Target, a CRP-like cAMP-binding protein from Salinibacter ruber (possibly one domain of it): MTERLARYLVEQVPTVLDNPPTVLTVELDIPKSVLAAELGTVPETLSRALRTLQDKDLIRTEDADIVLTDVRGLRHLVDSA

Starting design, an antibody Fv with heavy-chain (H:) and light-chain (L:) variable domains: VH: QVQLQQSGAELVKPGASVKLSCKASGYTSNSGWMYWVKQRPGQGLEWIGEIYTPSGSTNFNEKFKSKATLTVDKSSSTAYMQLSSLTSEDSAVYYCTRGGLFPYWGQGTLVTVSA VL: DIQMTQSPASLSVSVGETVTITCRASENIYGVVAWYQQKQGKSPQLLVYANSRLADGVPSRFSGSGSGTQYSLKINSLQSEDFGSYYCQHQYNLPFTFGGGTKLEIK

Computed backbone of the complex, before any changes:
Amino acid sequence: MTERLARYLVEQVPTVLDNPPTVLTVELDIPKSVLAAELGTVPETLSRALRTLQDKDLIRTEDADIVLTDVRGLRHLVDSA
Amino acid sequence: QVQLQQSGAELVKPGASVKLSCKASGYTSNSGWMYWVKQRPGQGLEWIGEIYTPSGSTNFNEKFKSKATLTVDKSSSTAYMQLSSLTSEDSAVYYCTRGGLFPYWGQGTLVTVSA
Amino acid sequence: DIQMTQSPASLSVSVGETVTITCRASENIYGVVAWYQQKQGKSPQLLVYANSRLADGVPSRFSGSGSGTQYSLKINSLQSEDFGSYYCQHQYNLPFTFGGGTKLEIK
């Protein structure tokens, strides 16, 4: 689940930049329950995955927003899966 | 929680080299990047560069590319910065920091270059 | 490289006043700005990240704002413990660069 969540977040990064961002704020327009369903999981499992990424200093969460504090680290996690 | 413990103060002569260390301990955030920052006495902050702990890959501020060498010992969770060909301009406090937008800082290492 | 031009370089103010410090980026940094407080003899401490988000434990009298190339840190009702130097930094892309700093002194 952590890798699937990381992939979702990385996919929010604009792909057309020559010098891609190392930090990015993702504004979620959908409830966490909808995001959990899109990732094939339940809200409790999504919450644990978010906490895991935050404990790794890859993201910080606020109510409606997720700050990707290390886009390059998230990409590495996705690419190693 | 992440803690960064840096090596002690250094007094060195011009032209010499010095190797500074930064050990990560506690609950580790694991983005894998360790960053280094310079602050001359009474001056502002300068980003020197970074190293990715798993691979040893580095990026530098161009100003410091020929001055600083970054390495890592993964088994001890310790990052190193070597400063070469020291001049009085290199006298500063050097910080290591970890995590994007730098939430975790070491205590700093004072380097004094004196004849 | 993206340069951060910070102003003012210093301020002398009284407790209870409102202070605004500004940073101008040479290019759009898309809100990827952090603000640090550094007290004399100490390491910098993160105050604000990603433009407007307070780091844990930072009092609500601190606020960040801005967009594009223009960003500000505001301190409402300044307290005696707010003395020190303040730095902005962008982390949009490499290299990361800091503003020149603002020294905040009591009048």

Residues were numbered sequentially along each chain; H: and L: marked the antibody, and residues without a prefix belonged to the target. The structures and the binding outcomes alike were computed from predicted models, not measured, so whether any design really binds is unknown.

The site combined several kinds of surface. The loop N19 to V23 was mostly nonpolar and met the light chain: L:V32 packed against V23, L:Y92 against P21 and L:F96 against T22. The strand residues R60, E62, D65 and V67 lay under L:Y49, L:A50 and L:R53, with L:R53 forming a salt bridge to D65. The heavy chain covered a more polar region. H:S29 rested on K56, H:Y104 on D57, H:W33 on R72 and H:Y52 on H76, while H:E50 made a salt bridge with R72. H:L101 reached V23.

### Variant 1: H:G99P

Now, when it comes to H:G99P, binding to the target was predicted to get much worse. H:G99 sat in CDR-H3 and came only marginally close to D57. With proline there, the model no longer settled on a confident placement of the antibody. Size may be the reason: glycine has no side chain, whereas proline adds a rigid ring. The starting design remained the best design so far.

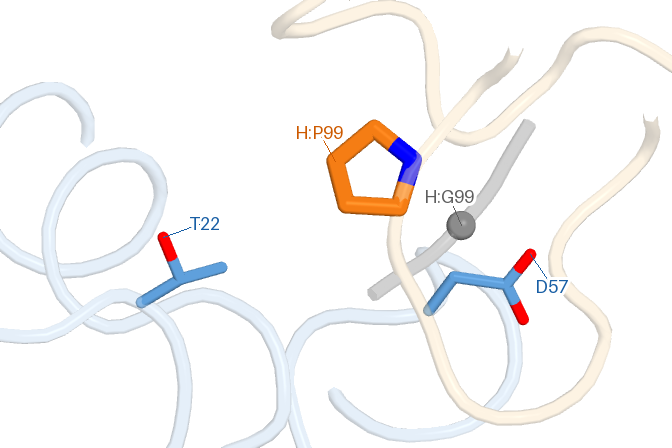
H:G99P in close-up, with the old side chain in gray, the new one in orange and target residues T22 and D57 in blue. Here and below, any dashes link polar atoms that lie close in one sampled model; the description keeps to bonds found in a majority of the models.

### Variant 2: H:S31L with H:W33G

What the H:S31L and H:W33G variant did to predicted binding, relative to the best design so far, was reduce it by a large margin. Both residues belonged to CDR-H1. H:S31 had no lasting contact with the target, but H:W33 packed against R72. No reliable pose came back, so no new contacts could be read. Glycine probably left R72 without its aromatic cover, though the pair was never separated. Neither replacement was kept.

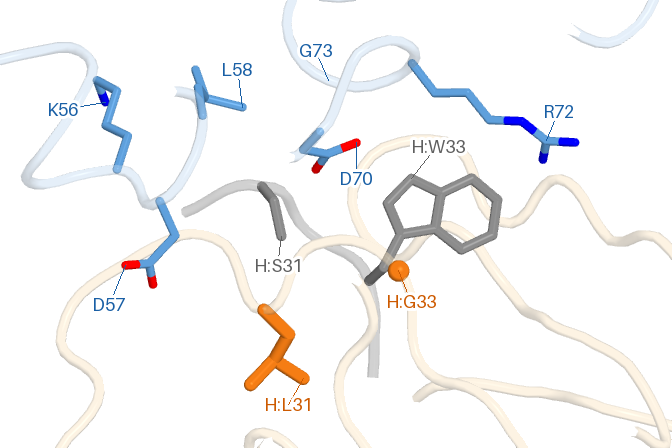
H:W33G and H:S31L in close-up, with target residues K56, D57, L58, D70, R72 and G73.

### Variant 3: H:E50K with H:Y52G

With H:E50K and H:Y52G, binding was predicted to weaken greatly. These CDR-H2 positions had held neighboring parts of the site: H:E50 through a salt bridge with R72, H:Y52 by packing on H76. The new pose was too uncertain to interpret. Lysine would place a positive charge where a negative one had met arginine, which likely hurt, but the loss of the tyrosine ring could have contributed as well. The starting design still stood.

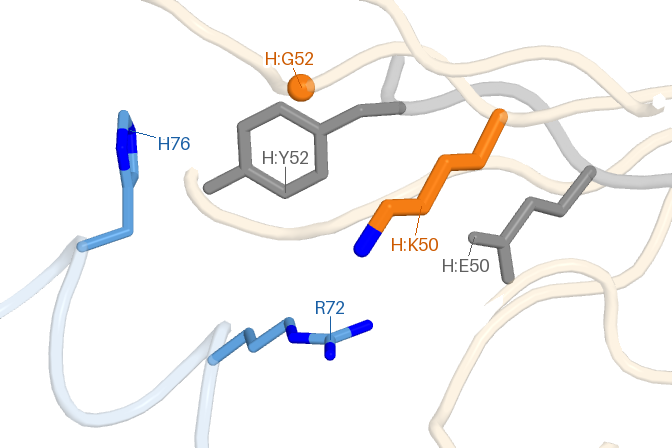
H:E50K and H:Y52G in close-up, with target residues R72 and H76.

### Variant 4: L:V32L with L:Y92W

Now, when it comes to L:V32L and L:Y92W, predicted binding became far worse. L:V32, in CDR-L1, packed on V23. L:Y92, in CDR-L3, packed on P21 and shared a backbone-to-backbone H-bond with T22. Both replacements kept a nonpolar or aromatic character but were larger, and the model lost its confident pose. Crowding at this loop is a plausible reason, without showing which residue mattered more. Neither change was carried forward.

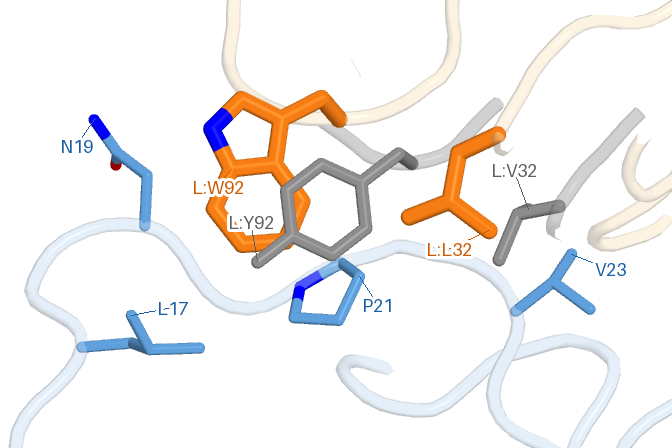
L:Y92W and L:V32L in close-up, with target residues L17, N19, P21 and V23.

### Variant 5: H:W33Y with L:V32A

What the H:W33Y and L:V32A variant did to binding, relative to the best design so far, was improve it, according to the prediction. H:Y33 still packed on R72, and L:A32 still packed on V23, so both contacts survived with smaller side chains. Elsewhere, L:R53 added a salt bridge with E62, L:D56 formed one with R60, and H:L101 shifted from V23 to T69. The smaller residues may have let the surfaces settle together, but the two effects were not isolated. This became the best design so far, with both replacements carried forward.

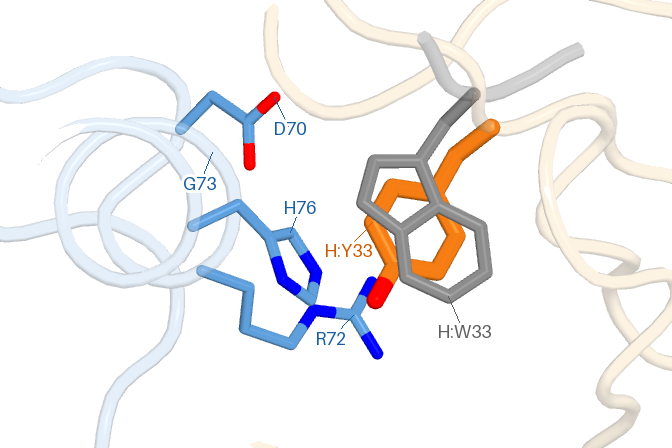
H:W33Y in close-up, with target residues D70, R72, G73 and H76.

### Variant 6: L:R53A with L:Y92S

With L:R53A and L:Y92S, binding was predicted to weaken sharply. In CDR-L2, L:R53 had packed on E62 and D65 and made salt bridges with both. L:Y92 had packed on P21 and paired with T22 through the backbone. No trustworthy pose emerged. Alanine cannot supply the positive charge that faced two acids, a likely part of the loss; serine also removed an aromatic ring, so the blame remains shared. Both original residues stayed.

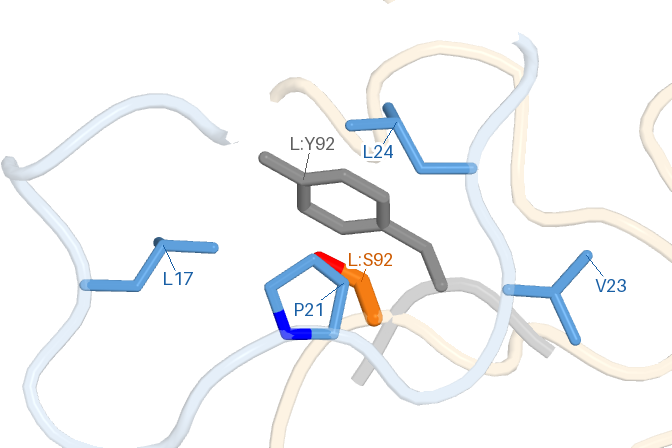
L:Y92S in close-up, with target residues L17, P21, V23 and L24.

### Variant 7: H:P103D

Now, when it comes to H:P103D, binding to the target was predicted to get better. H:P103, in CDR-H3, had made no steady contact. H:D103 formed a salt bridge with R60, while L:D56 gave up its own. The new acid also came near D57, a like charge that would be expected to repel it. Opposite charge at R60 probably outweighed that cost. With only one replacement made, the gain belonged to this position, and H:D103 joined the best design so far.

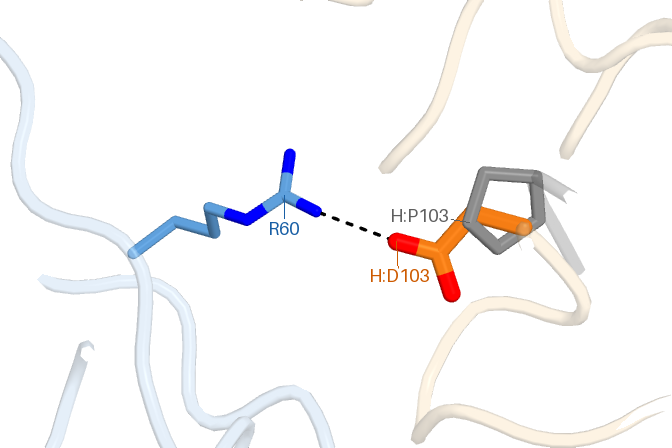
H:P103D in close-up, with target residue R60.

### Variant 8: H:G32H with L:A55E

What the H:G32H and L:A55E variant did to predicted binding, relative to the best design so far, was improve it. L:A55, in CDR-L2, had touched nothing steadily; L:E55 made a salt bridge with R60. H:H32, in CDR-H1, came only faintly near D70. Nearby, H:S29 now packed on and H-bonded to D57, H:N30 H-bonded to K56, and H:D103 no longer sat close to D57. The added acid at R60 offers the clearer explanation, but histidine's share is unknown. Both replacements were carried forward.

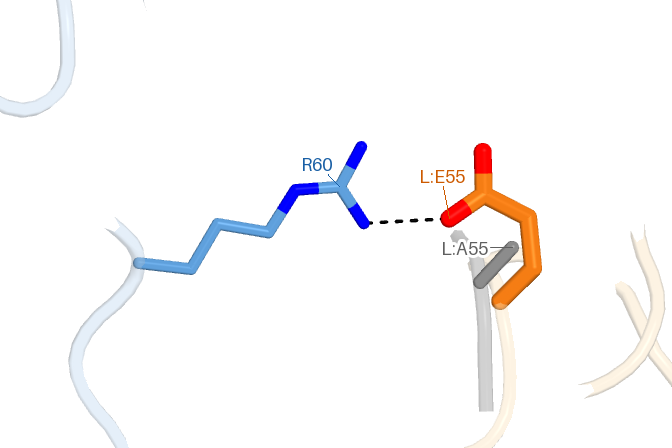
L:A55E in close-up, with target residue R60.

### Variant 9: L:F96Y

With L:F96Y, binding was predicted to weaken by a large margin. L:F96, in CDR-L3, packed on T22. Tyrosine kept that contact and reached R72 as well, while H:Y35 H-bonded to R72 and L:Y49 to R60. In CDR-H1, H:S29 lost D57 and H:N30 lost its backbone pairing with K56. These changes do not explain so large a drop; the added polar hydroxyl may have suited the spot poorly. Phenylalanine was retained.

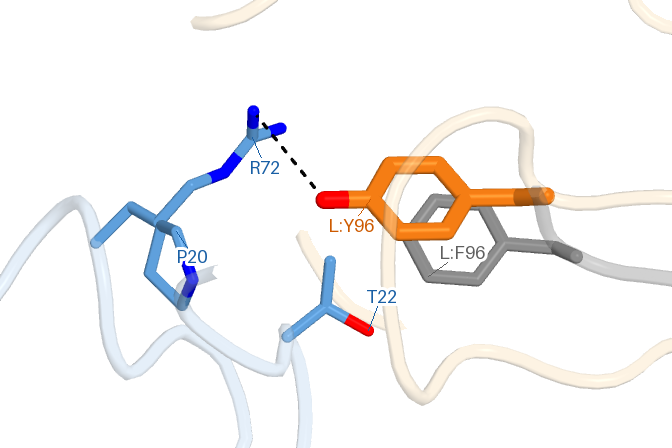
L:F96Y in close-up, with target residues P20, T22 and R72.

### Variant 10: L:A32M with L:Y49R

Now, when it comes to L:A32M and L:Y49R, predicted binding got much worse. L:A32 had packed on V23, and the framework residue L:Y49 on R60. The model gave no dependable placement for the changed antibody. Arginine at 49 would bring a second positive charge toward R60, a likely source of repulsion, although the larger methionine changed at the same time. The best design so far was untouched.

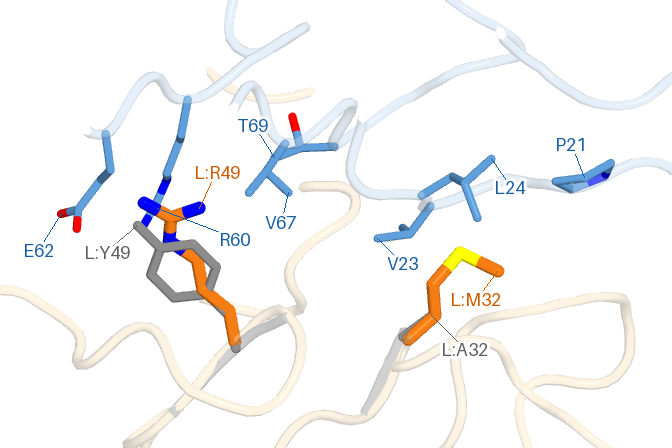
L:Y49R and L:A32M in close-up, the variant laid onto the earlier design's pose, with target residues P21, V23, L24, R60, E62, V67 and T69.

### Variant 11: H:E50A with L:L94F

What the H:E50A and L:L94F variant did to predicted binding, relative to the best design so far, was reduce it greatly. H:A50 made no steady contact, so the salt bridge with R72 was gone. L:F94 packed on R72 instead, and the backbone H-bond from L:L94 to N19 disappeared. A new salt bridge from H:R98 to D57 did not rescue the prediction. Losing the negative charge opposite R72 probably mattered, but the paired change prevents a firm assignment. Neither was kept.

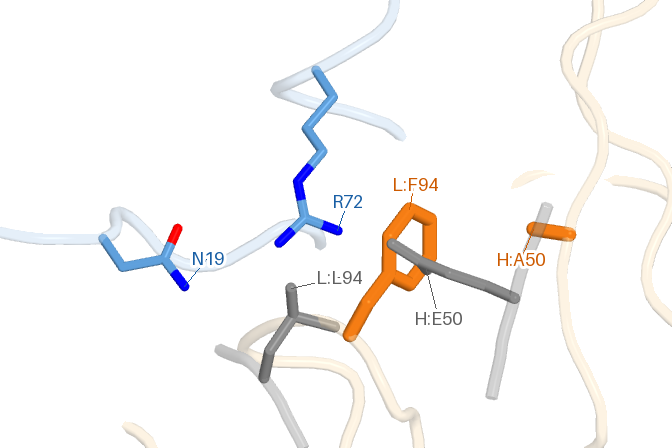
L:L94F and H:E50A in close-up, with target residues N19 and R72.

### Variant 12: H:N30L

With H:N30L, predicted binding held steady. H:N30 had packed on K56 and H-bonded to it, including a backbone-to-backbone bond. H:L30 packed on D57 instead. H:S29 lost D57, but the backbones of H:S31 and H:G100 now H-bonded to that residue. These exchanged contacts may have roughly balanced. With no clear gain, asparagine stayed in the best design so far.

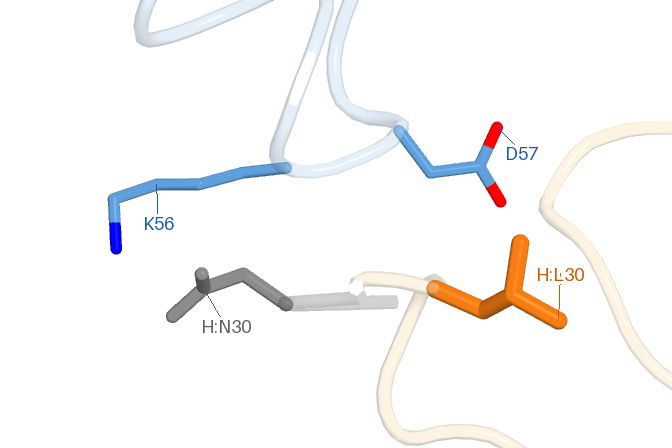
H:N30L in close-up, the old binder laid onto the new pose, with target residues K56 and D57.

### Variant 13: L:A32M

Now, when it comes to L:A32M alone, binding to the target was predicted to get worse. L:M32 still packed on V23 and added P21, and H:Y33 gained H76. Meanwhile H:S29 lost D57, and H:N30 lost its backbone bond with K56. More contact did not mean a better prediction; methionine's extra bulk may have disturbed the fit. The confident pose survived here, which suggests that L:Y49R contributed to the heavier loss when the two were combined. Alanine was kept.

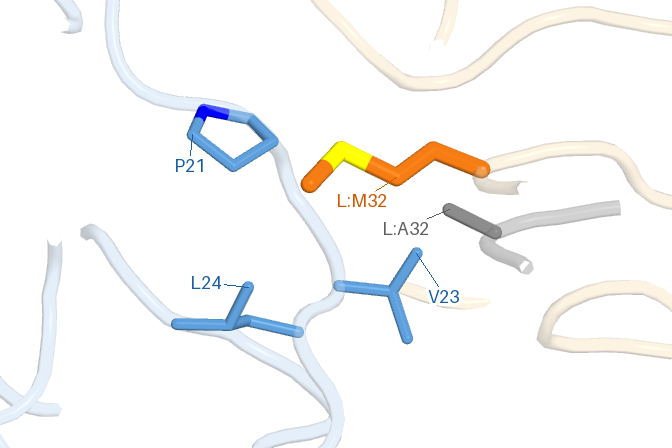
L:A32M in close-up, with target residues P21, V23 and L24.

### Variant 14: H:Y33F with H:D103P

What the H:Y33F and H:D103P variant did to binding, relative to the best design so far, was reduce it, by the model's estimate. H:F33 still packed on R72. H:P103, however, scarcely approached R60, and the salt bridge there vanished. Losing that charge pairing is the likeliest reason, in keeping with the earlier gain from H:P103D, though removing tyrosine's hydroxyl may also have counted. Both replacements were dropped.

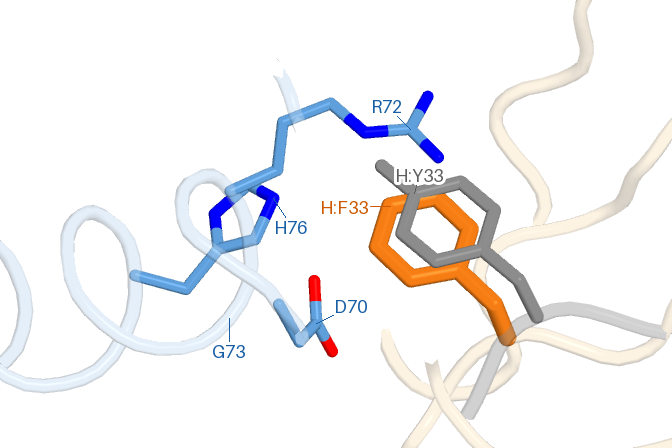
H:Y33F in close-up, with target residues D70, R72, G73 and H76.

### Variant 15: H:N30G

With H:N30G, binding was predicted to stay about where it was. Glycine left only slight proximity to K56 and D57, and H:S29 lost its contacts with D57. The backbone of H:S31 took up an H-bond with that of K56. Since glycine has no side chain, the asparagine side chain probably added little overall. The best design so far again stood.

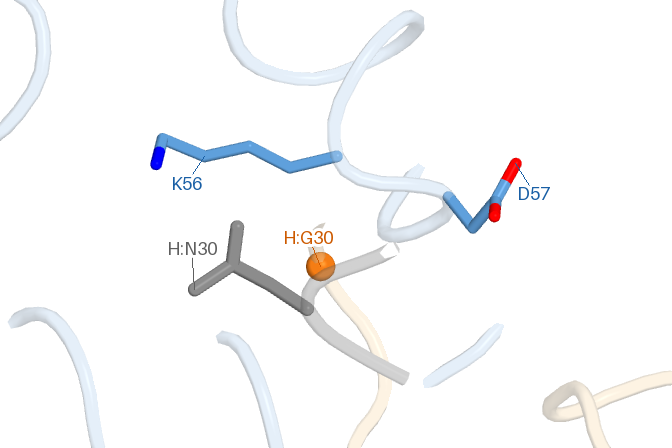
H:N30G in close-up, with target residues K56 and D57.

### The final design

The overall best was the design from variant 8, predicted to bind far better than the start. It carried H:G32H, H:W33Y, H:P103D, L:V32A and L:A55E.

Final design: VH: QVQLQQSGAELVKPGASVKLSCKASGYTSNSHYMYWVKQRPGQGLEWIGEIYTPSGSTNFNEKFKSKATLTVDKSSSTAYMQLSSLTSEDSAVYYCTRGGLFDYWGQGTLVTVSA VL: DIQMTQSPASLSVSVGETVTITCRASENIYGAVAWYQQKQGKSPQLLVYANSRLEDGVPSRFSGSGSGTQYSLKINSLQSEDFGSYYCQHQYNLPFTFGGGTKLEIK

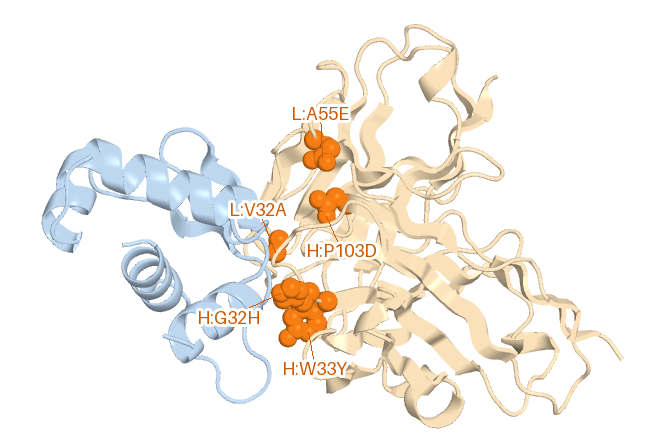
The whole final complex, with the target in pale blue, the binder in pale orange and the side chains that differ from the start as orange spheres.

### What this target wants from a binder

The predictions favored acids facing the target's arginines. H:D103 at R60 had the clearest support, since it helped when introduced alone. L:E55 met the same arginine, but arrived together with H:H32. H:E50 opposite R72 looked important: both lysine and alanine there accompanied large losses, each alongside another change. Near E62 and D65, the predictions favored the positive charge of L:R53, again with shared evidence.

Against the P21 to V23 loop, they favored a small nonpolar residue at L:32; methionine alone was worse than alanine. They favored phenylalanine over tyrosine at L:96, and tyrosine at L:92, where tryptophan and serine each appeared in much weaker pairs. An aromatic residue at H:33 kept its packing on R72, with tyrosine in the best design, while H:Y52 covered H76.

What to avoid, on this evidence, was proline at H:99, extra bulk at L:32, and positive charge facing R60 or R72, the last seen only in paired changes. H:30 was tolerant: asparagine, leucine and glycine came out about equal. Contact counting alone was a poor guide, because some variants gained contacts and were still predicted to bind less well.